Side-chain replacements in a nanobody against an HPF/RaiA family protein

The target was an HPF/RaiA family ribosome-associated protein: MKLKLTVKNKIINASEKMSLLKLIKSQLAKHALNIRKVEIQINDLSNERHGTLQQCKINILLPGLPSINVNTKGRSMLQAIKRALKSLQHILVNKYQSSQPSS

The starting nanobody, numbered sequentially along its chain, was: QVQLVESGGGSVQAGGSLRLSCVASGDTKIIAAMGWFRQAPGKEREGVAALNGFNDNTYYADSVKGRFTVSLDNAKNTVYLQMNSLKPEDTALYYCAALSYSRSRLLAPENYNYWGQGTQVTVSA

Modelled complex:
């Protein structure tokens, strides 16, 4: 499972970028054998009209299957990312796992 | 479920301009691509312009390159089609469409799973 993170219209340091990659990798680890590549784009959409707005786009490349794409928004970069990961996990569970671990 | 609503259609003389809008609502987080399609009477539906929702790359039919521009307002989930230098052969019912997973051939109507009702564009000589 290969990860690529791009941040647009905002500057983040290398430590922050690595922390985000670690979070994303850990949250998708259960599906790593089914995922070839994860492309992540974080975009700062903030302006005077709607105030603070962060967007997270994630594209998941699945060998032999259509790719999965999600596009979420939040008031912070982390909120947008967490919303995207939640949506992806629901989609991946429905697509690949008929039996989930009991909690 | 995604709902698509087009607007901005109308009548214009050849050489004129129109701007179409398409607002996406509902479960918009699953949209991977959006496109504009058209169907003239007696013809099959054809791709006009499309936009990849991840990387914002744009794709155009050869017949409209240089005249039409597709764009996306990410904050409003709205795709636009700016149509300049309109010709009578551009007369058609224009549809907005959305695709819930990434695919190649974004101008192929068979790849799209959400459709608007269409807006009429009429270009008189």
């Amino acid at each position: 499972m290969k990860l690529k993170l791009t941040v647009k219209n905002k500057i983040i340091n290398a430590s922050e970028k690595m922390s985000l990659l670690k979070l994303i990798k850990s949250q998708l680890a259960k599906h790593a054998l089914n995922i070839r590549k994860v492309e992540i784009q974080i975009n700062d959409l903030s302006n005077e009209r709607h105030g603070t707005l962060q967007q997270c786009k994630i594209n998941i490349l699945l060998p032999g299957l259509p790719s999965i794409n999600v596009n979420t928004k939040g008031r912070s970069m982390l909120q947008a990312i967490k919303r995207a990961l939640k949506s992806l996990q629901h989609i991946l569970v429905n697509k690949y796992q008929s039996s989930q671990p009991s909690s | 479920q995604v709902q698509l609503v087009e607007s901005g259609g109308g009548s214009v003389q050849a050489g004129g301009s129109l701007r179409l809008s398409c607002v996406a609502s509902g479960d918009t987080k699953i949209i991977a691509a959006m496109g504009w399609f058209r169907q003239a009477p007696g013809k099959e539906r054809e791709g006009v312009a499309a936009l990849n929702g991840f990387n914002d790359n744009t794709y155009y039919a050869d017949s409209v390159k240089g005249r039409f521009t597709v764009s996306l307002d990410n904050a409003k989930n709205t795709v636009y089609l700016q149509m300049n230098s309109l010709k009578p052969e551009d007369t058609a019912l224009y549809y907005c469409a959305a695709l819930s997973y990434s695919r190649s051939r974004l101008l192929a109507p068979e790849n799209y799973n959400y459709w608007g009702q269409g807006t009429q564009v009429t270009v008189s000589a």

Every statement about binding here rests on computed structures and outcomes, not on laboratory measurements.

1. The first mutant carried A32I in the nanobody's CDR1, and predicted affinity fell sharply. A32 had rested against N69 in a strand of the target, whereas with isoleucine the nanobody could not be placed reliably. A side chain that branches close to the backbone may fit poorly against this strand. The starting design was kept.

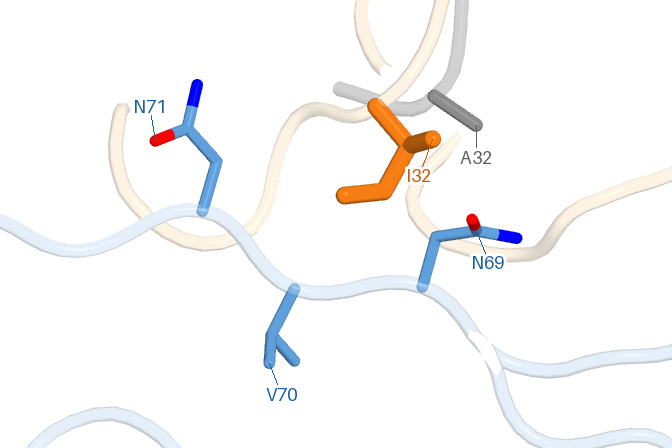
A32I is shown with the old side chain in gray, the new one in orange and target residues N69, V70 and N71 in blue. Each close-up shows one of several predicted models, with close polar atoms joined by dashes; the description keeps to bonds found in a majority of the models.

2. With F54L in CDR2 and Y101R in CDR3, the modelled interaction became much weaker. F54 had lain across target strand residues E39, Q41, K57, I58 and N59, with a backbone hydrogen bond to Q41, while Y101 only grazed target P66 and S67. No dependable complex emerged, and the pair was dropped. Loss of the broad phenyl ring seemed the likelier cause, although the replacements were not separated.

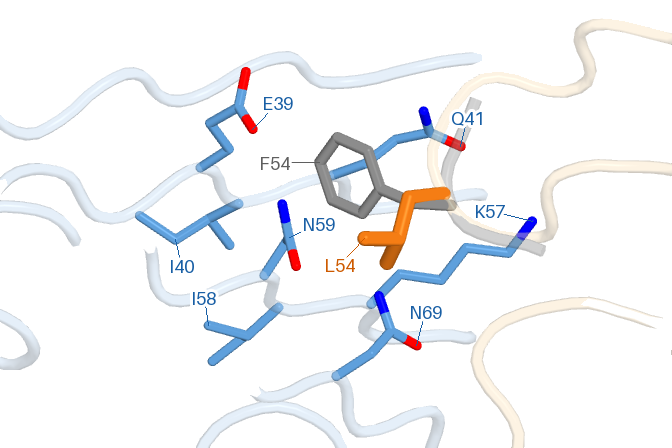
F54L is laid onto the earlier design's pose, near target E39, Q41, K57, I58 and N59.

3. Combining G53N in CDR2 with Y101Q left computed binding about level. N53 preserved the backbone hydrogen bond that glycine had made to target K57, a bond that needs no particular side chain. Q101 remained at the margin, just brushing target S67. Neither residue added a substantial contact, and the starting design remained the best design so far.

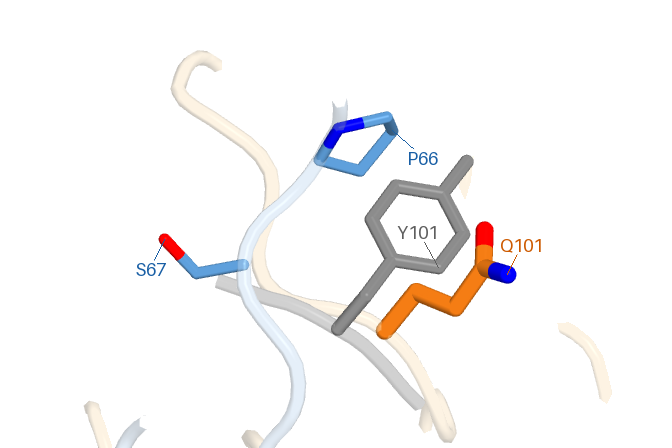
Y101Q appears beside target P66 and S67.

4. The CDR2 replacements G53T and D56S together decreased predicted affinity greatly. Both original residues had engaged target K57, G53 through its backbone and D56 through a salt bridge. The mutant had no well-defined binding mode and was discarded. Neutral serine cannot replace a carboxylate in an ion pair, which offered a plausible explanation, though threonine may also have contributed.

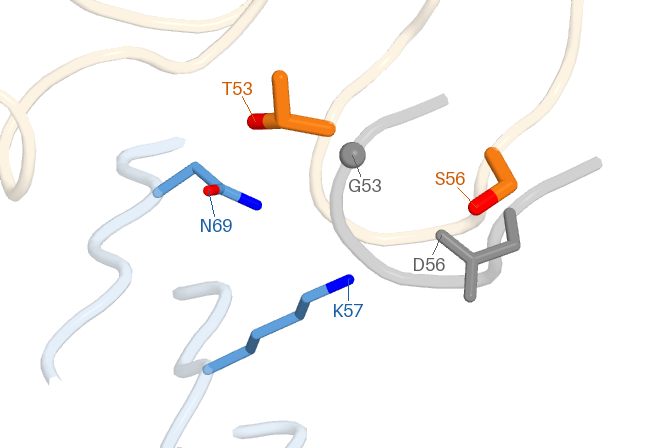
G53T and D56S are drawn with target K57 and N69.

5. When F54V was made alone, computed binding went down steeply. The extensive contact of F54 with the target's strands gave way to an uncertain arrangement of the two proteins. Valine is hydrophobic too, but is probably too short to span the surface from target E39 and Q41 across to K57 and N59. Phenylalanine was retained.

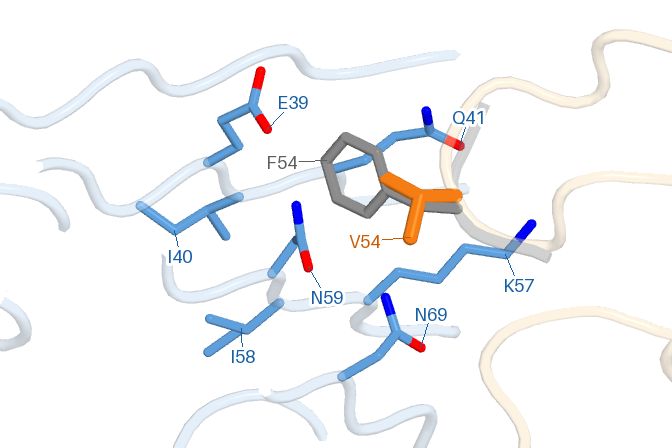
F54V is superimposed on the earlier design's pose, among target E39, Q41, K57, I58 and N59.

6. The next mutant paired K29Q with I30Y in CDR1, and predicted affinity rose greatly. Q29 kept the backbone-to-backbone hydrogen bond with target N71 but gave up the lysine's contacts with target T72 and S87. Where I30 had scarcely reached target N69, Y30 lay against strand residue V70 and helix residues S87 and I91. An aromatic ring bridging strand and helix was a likely source of the gain, although removing the lysine's charge may also have mattered. This mutant became the best design so far.

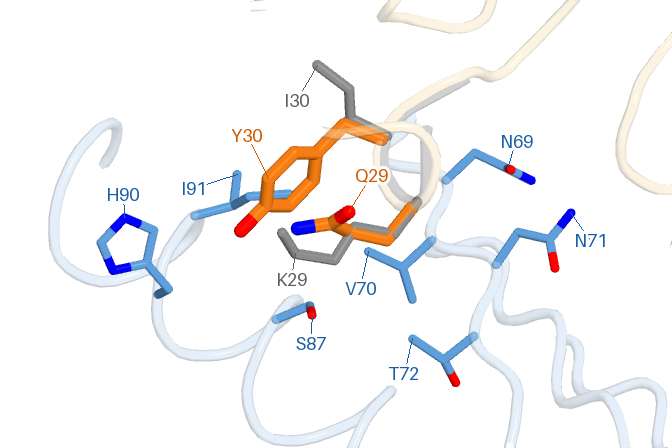
K29Q and I30Y are shown with target N69, V70, N71, T72, S87 and I91.

7. Adding A32Q and F54L made the modelled interaction far weaker. Q32 formed hydrogen bonds with target N69, including its backbone, where alanine had simply touched it. L54, however, kept only target N59 from the patch that phenylalanine had covered, and the backbone hydrogen bond to Q41 disappeared. The new polar contacts apparently could not make up for that loss. Neither replacement was carried forward.

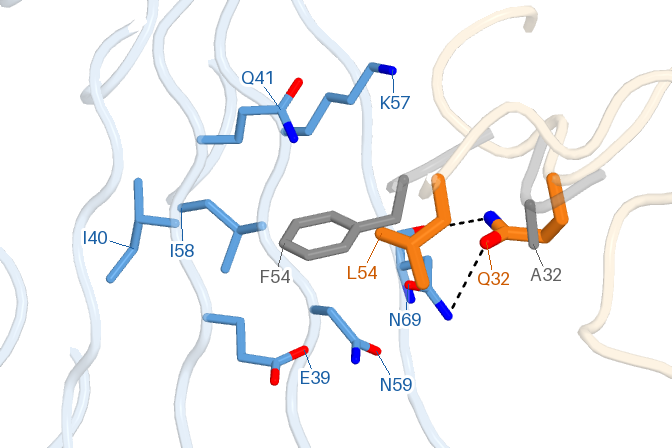
F54L and A32Q are drawn with target E39, Q41, K57, N59 and N69.

8. For A32T with F54Y, predicted affinity decreased by a large margin. The contacts of A32 with target N69 and of F54 with the strand surface could no longer be assessed, because the mutant lacked a trustworthy placement. Tyrosine keeps the ring but adds a hydroxyl that needs room and a partner, while threonine branches near the backbone as isoleucine does. Either could have been responsible, and both were rejected.

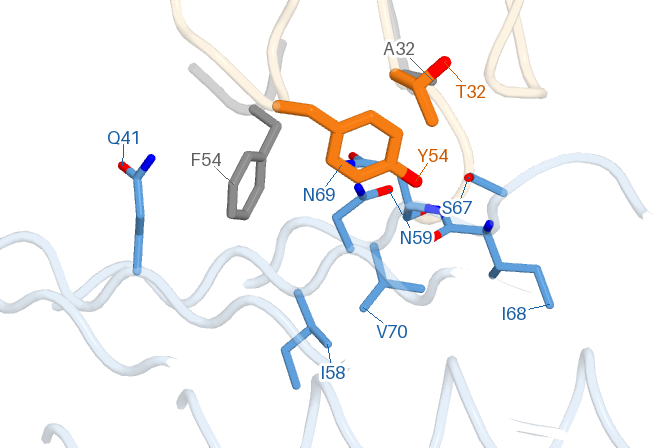
F54Y and A32T are laid onto the earlier design's pose, beside target Q41, I58, N59 and N69.

9. On its own, Y101R left predicted affinity essentially unchanged. In the best design so far, Y101 leaned against target K95 and hydrogen-bonded to it. R101 instead met target P66 and brought its positive charge near that of K95. Tolerance of this exchange suggested that position 101 contributed little, and pointed to F54L as the main liability in the second mutant. Arginine was not adopted.

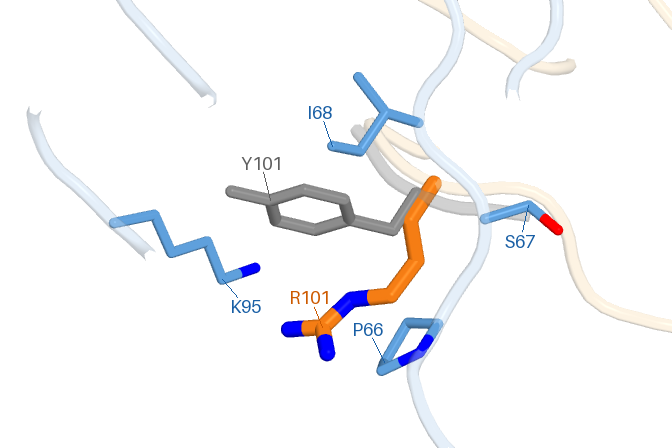
Y101R is shown near target P66, S67, I68 and K95.

10. Together, A32F and G53L sent computed binding down. F32 still contacted target N69, and L53 retained the backbone hydrogen bond to target K57. Elsewhere, the nanobody's F54 lost contact with target E39 and gained a backbone hydrogen bond to K57, while its framework residue N74 shifted its packing from target Q55 to K73. The added bulk seemed to be accommodated by a less favorable seating of the nanobody. The pair was set aside.

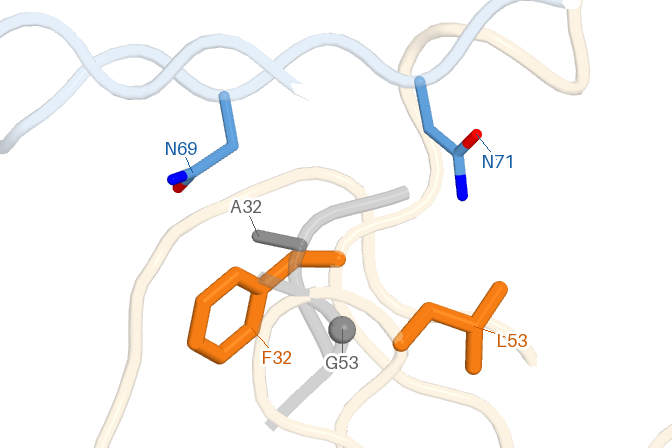
G53L and A32F appear with target N69 and N71.

11. The single replacement D56E made the modelled interaction stronger. D56 had formed salt bridges with target K8 and K57 in the best design so far, whereas E56 paired only with K57. The contacts alone therefore did not explain the gain, though glutamate's extra methylene may have allowed a better approach to that lysine. E56 was carried forward with Q29 and Y30.

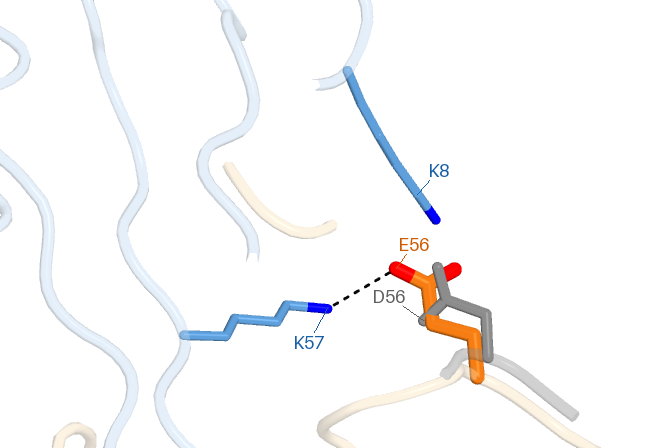
D56E is drawn with target K8 and K57.

12. After G53I and Y101I were introduced, predicted affinity increased. I53 maintained the backbone hydrogen bond to target K57 and added a contact with target N71 that glycine had lacked. Y101 by then only skimmed target P66, S67 and K95, and I101 had no persistent partner. The added packing at position 53 was the more visible explanation, but neither replacement was tested alone. Both entered the best design so far.

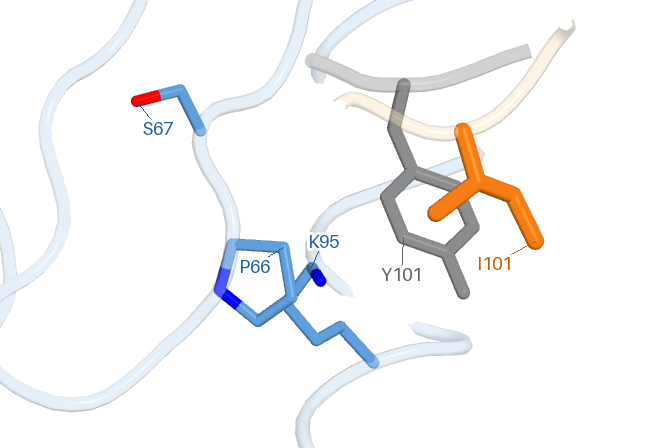
Y101I is shown with target P66, S67 and K95.

13. A mutant bearing F54I and the CDR3 replacement S102N showed a steep fall in predicted affinity. F54 had covered its usual strand patch and S102 had sat against target S67, but the new complex could not be modelled with confidence. The result resembled that of F54V and suggested again that a branched aliphatic chain could not stand in for the ring. An effect of N102 was not excluded, and neither change was kept.

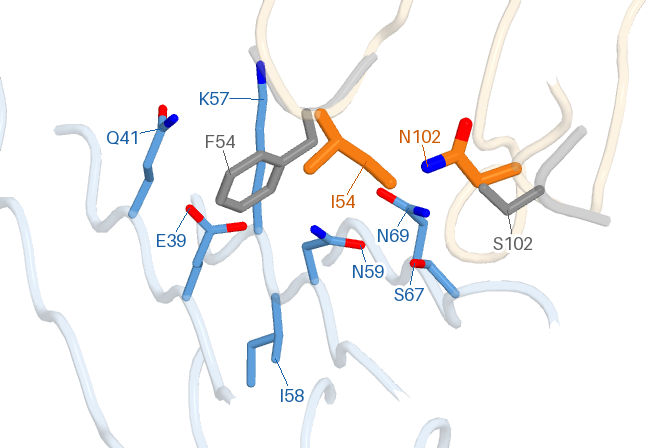
F54I and S102N are overlaid on the earlier design's pose, with target E39, Q41, K57, N59 and S67.

14. With Q29S in CDR1, computed binding went down. Serine made the same backbone-to-backbone hydrogen bond with target N71 as glutamine, so the contacts did not account for the difference. The side chain may have influenced the shape of the loop that presents the neighboring Y30. Glutamine stayed in place.

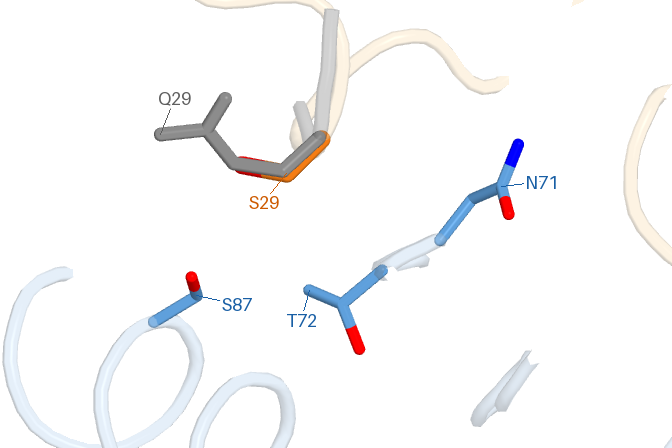
Q29S appears beside target N71, T72 and S87.

15. The replacement S102L left the modelled interaction about as strong as before. The serine's contact with target S67 was exchanged for glancing approaches of leucine to target P66 and N69. The larger hydrophobic side chain apparently found no pocket to fill at this edge of the interface, and it was not taken up.

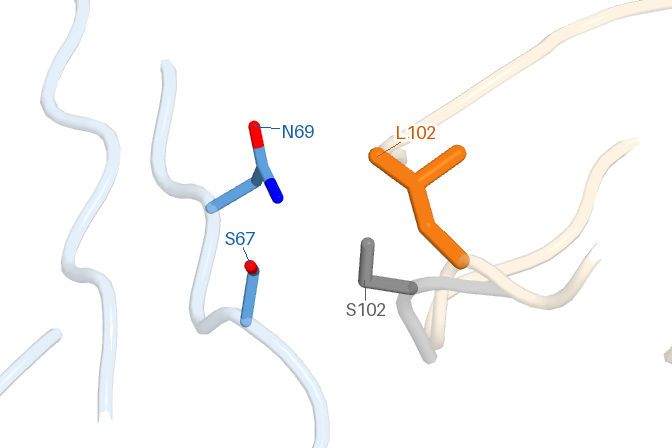
S102L is drawn with target S67 and N69.

16. When Y30G was combined with A32I, predicted affinity fell heavily. Y30 had lain against target helix residues S87 and I91, and A32 against target N69, while the mutant had no reliable orientation on the target. Glycine removed the ring and may have loosened CDR1, but A32I had already been very damaging alone, so the cost of Y30G could not be isolated. Both were discarded.

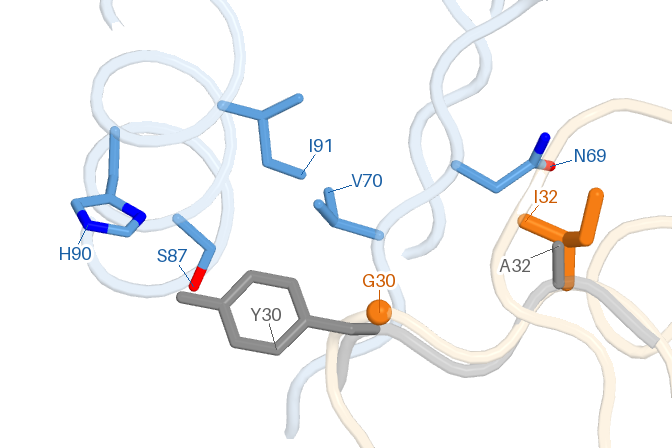
Y30G and A32I are laid onto the earlier design's pose, near target N69, V70, S87, H90 and I91.

The best design overall was the twelfth mutant, carrying K29Q, I30Y, G53I, D56E and Y101I. Its predicted affinity was far higher than that of the starting nanobody, and its interface was modelled with confidence.

Its sequence was: QVQLVESGGGSVQAGGSLRLSCVASGDTQYIAAMGWFRQAPGKEREGVAALNIFNENTYYADSVKGRFTVSLDNAKNTVYLQMNSLKPEDTALYYCAALSISRSRLLAPENYNYWGQGTQVTVSA

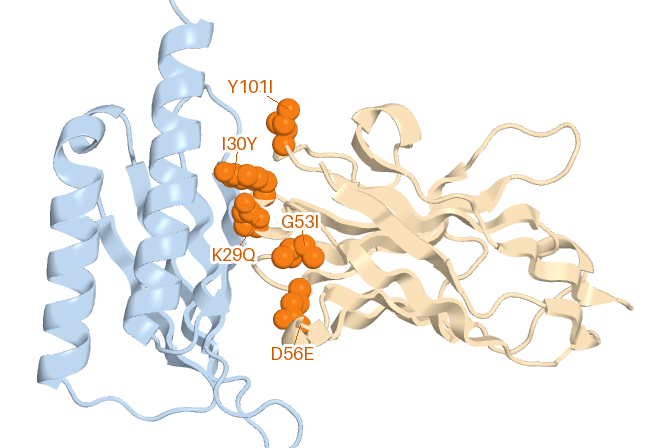
The whole final complex is shown with the target in pale blue, the nanobody in pale orange and the side chains that differ from the start as orange spheres.

The predictions favored a binder that covered the target's strands with CDR2 and reached its helix with CDR1. In CDR2, this meant phenylalanine at position 54 and an acidic side chain at 56, preferably glutamate, facing target K57. Position 53 bonded to that lysine through its backbone and could accommodate isoleucine against target N71. In CDR1, the favored combination was glutamine at 29, tyrosine at 30 against target S87 and I91, and alanine at 32 against target N69. Framework residues N74, A75 and N77 completed the interface around target L45, H50, Q55, K57 and K73, but were never varied. CDR3 positions 101 and 102 appeared peripheral and more tolerant.

The predictions argued against shortening Q29 to serine, and against replacing F54 or enlarging A32. Every mutant altered at 54 or 32 lost predicted affinity, although only F54V and A32I were tested singly. Removing the charge at 56 or the ring at 30 also appeared best avoided, on the less direct evidence of paired replacements.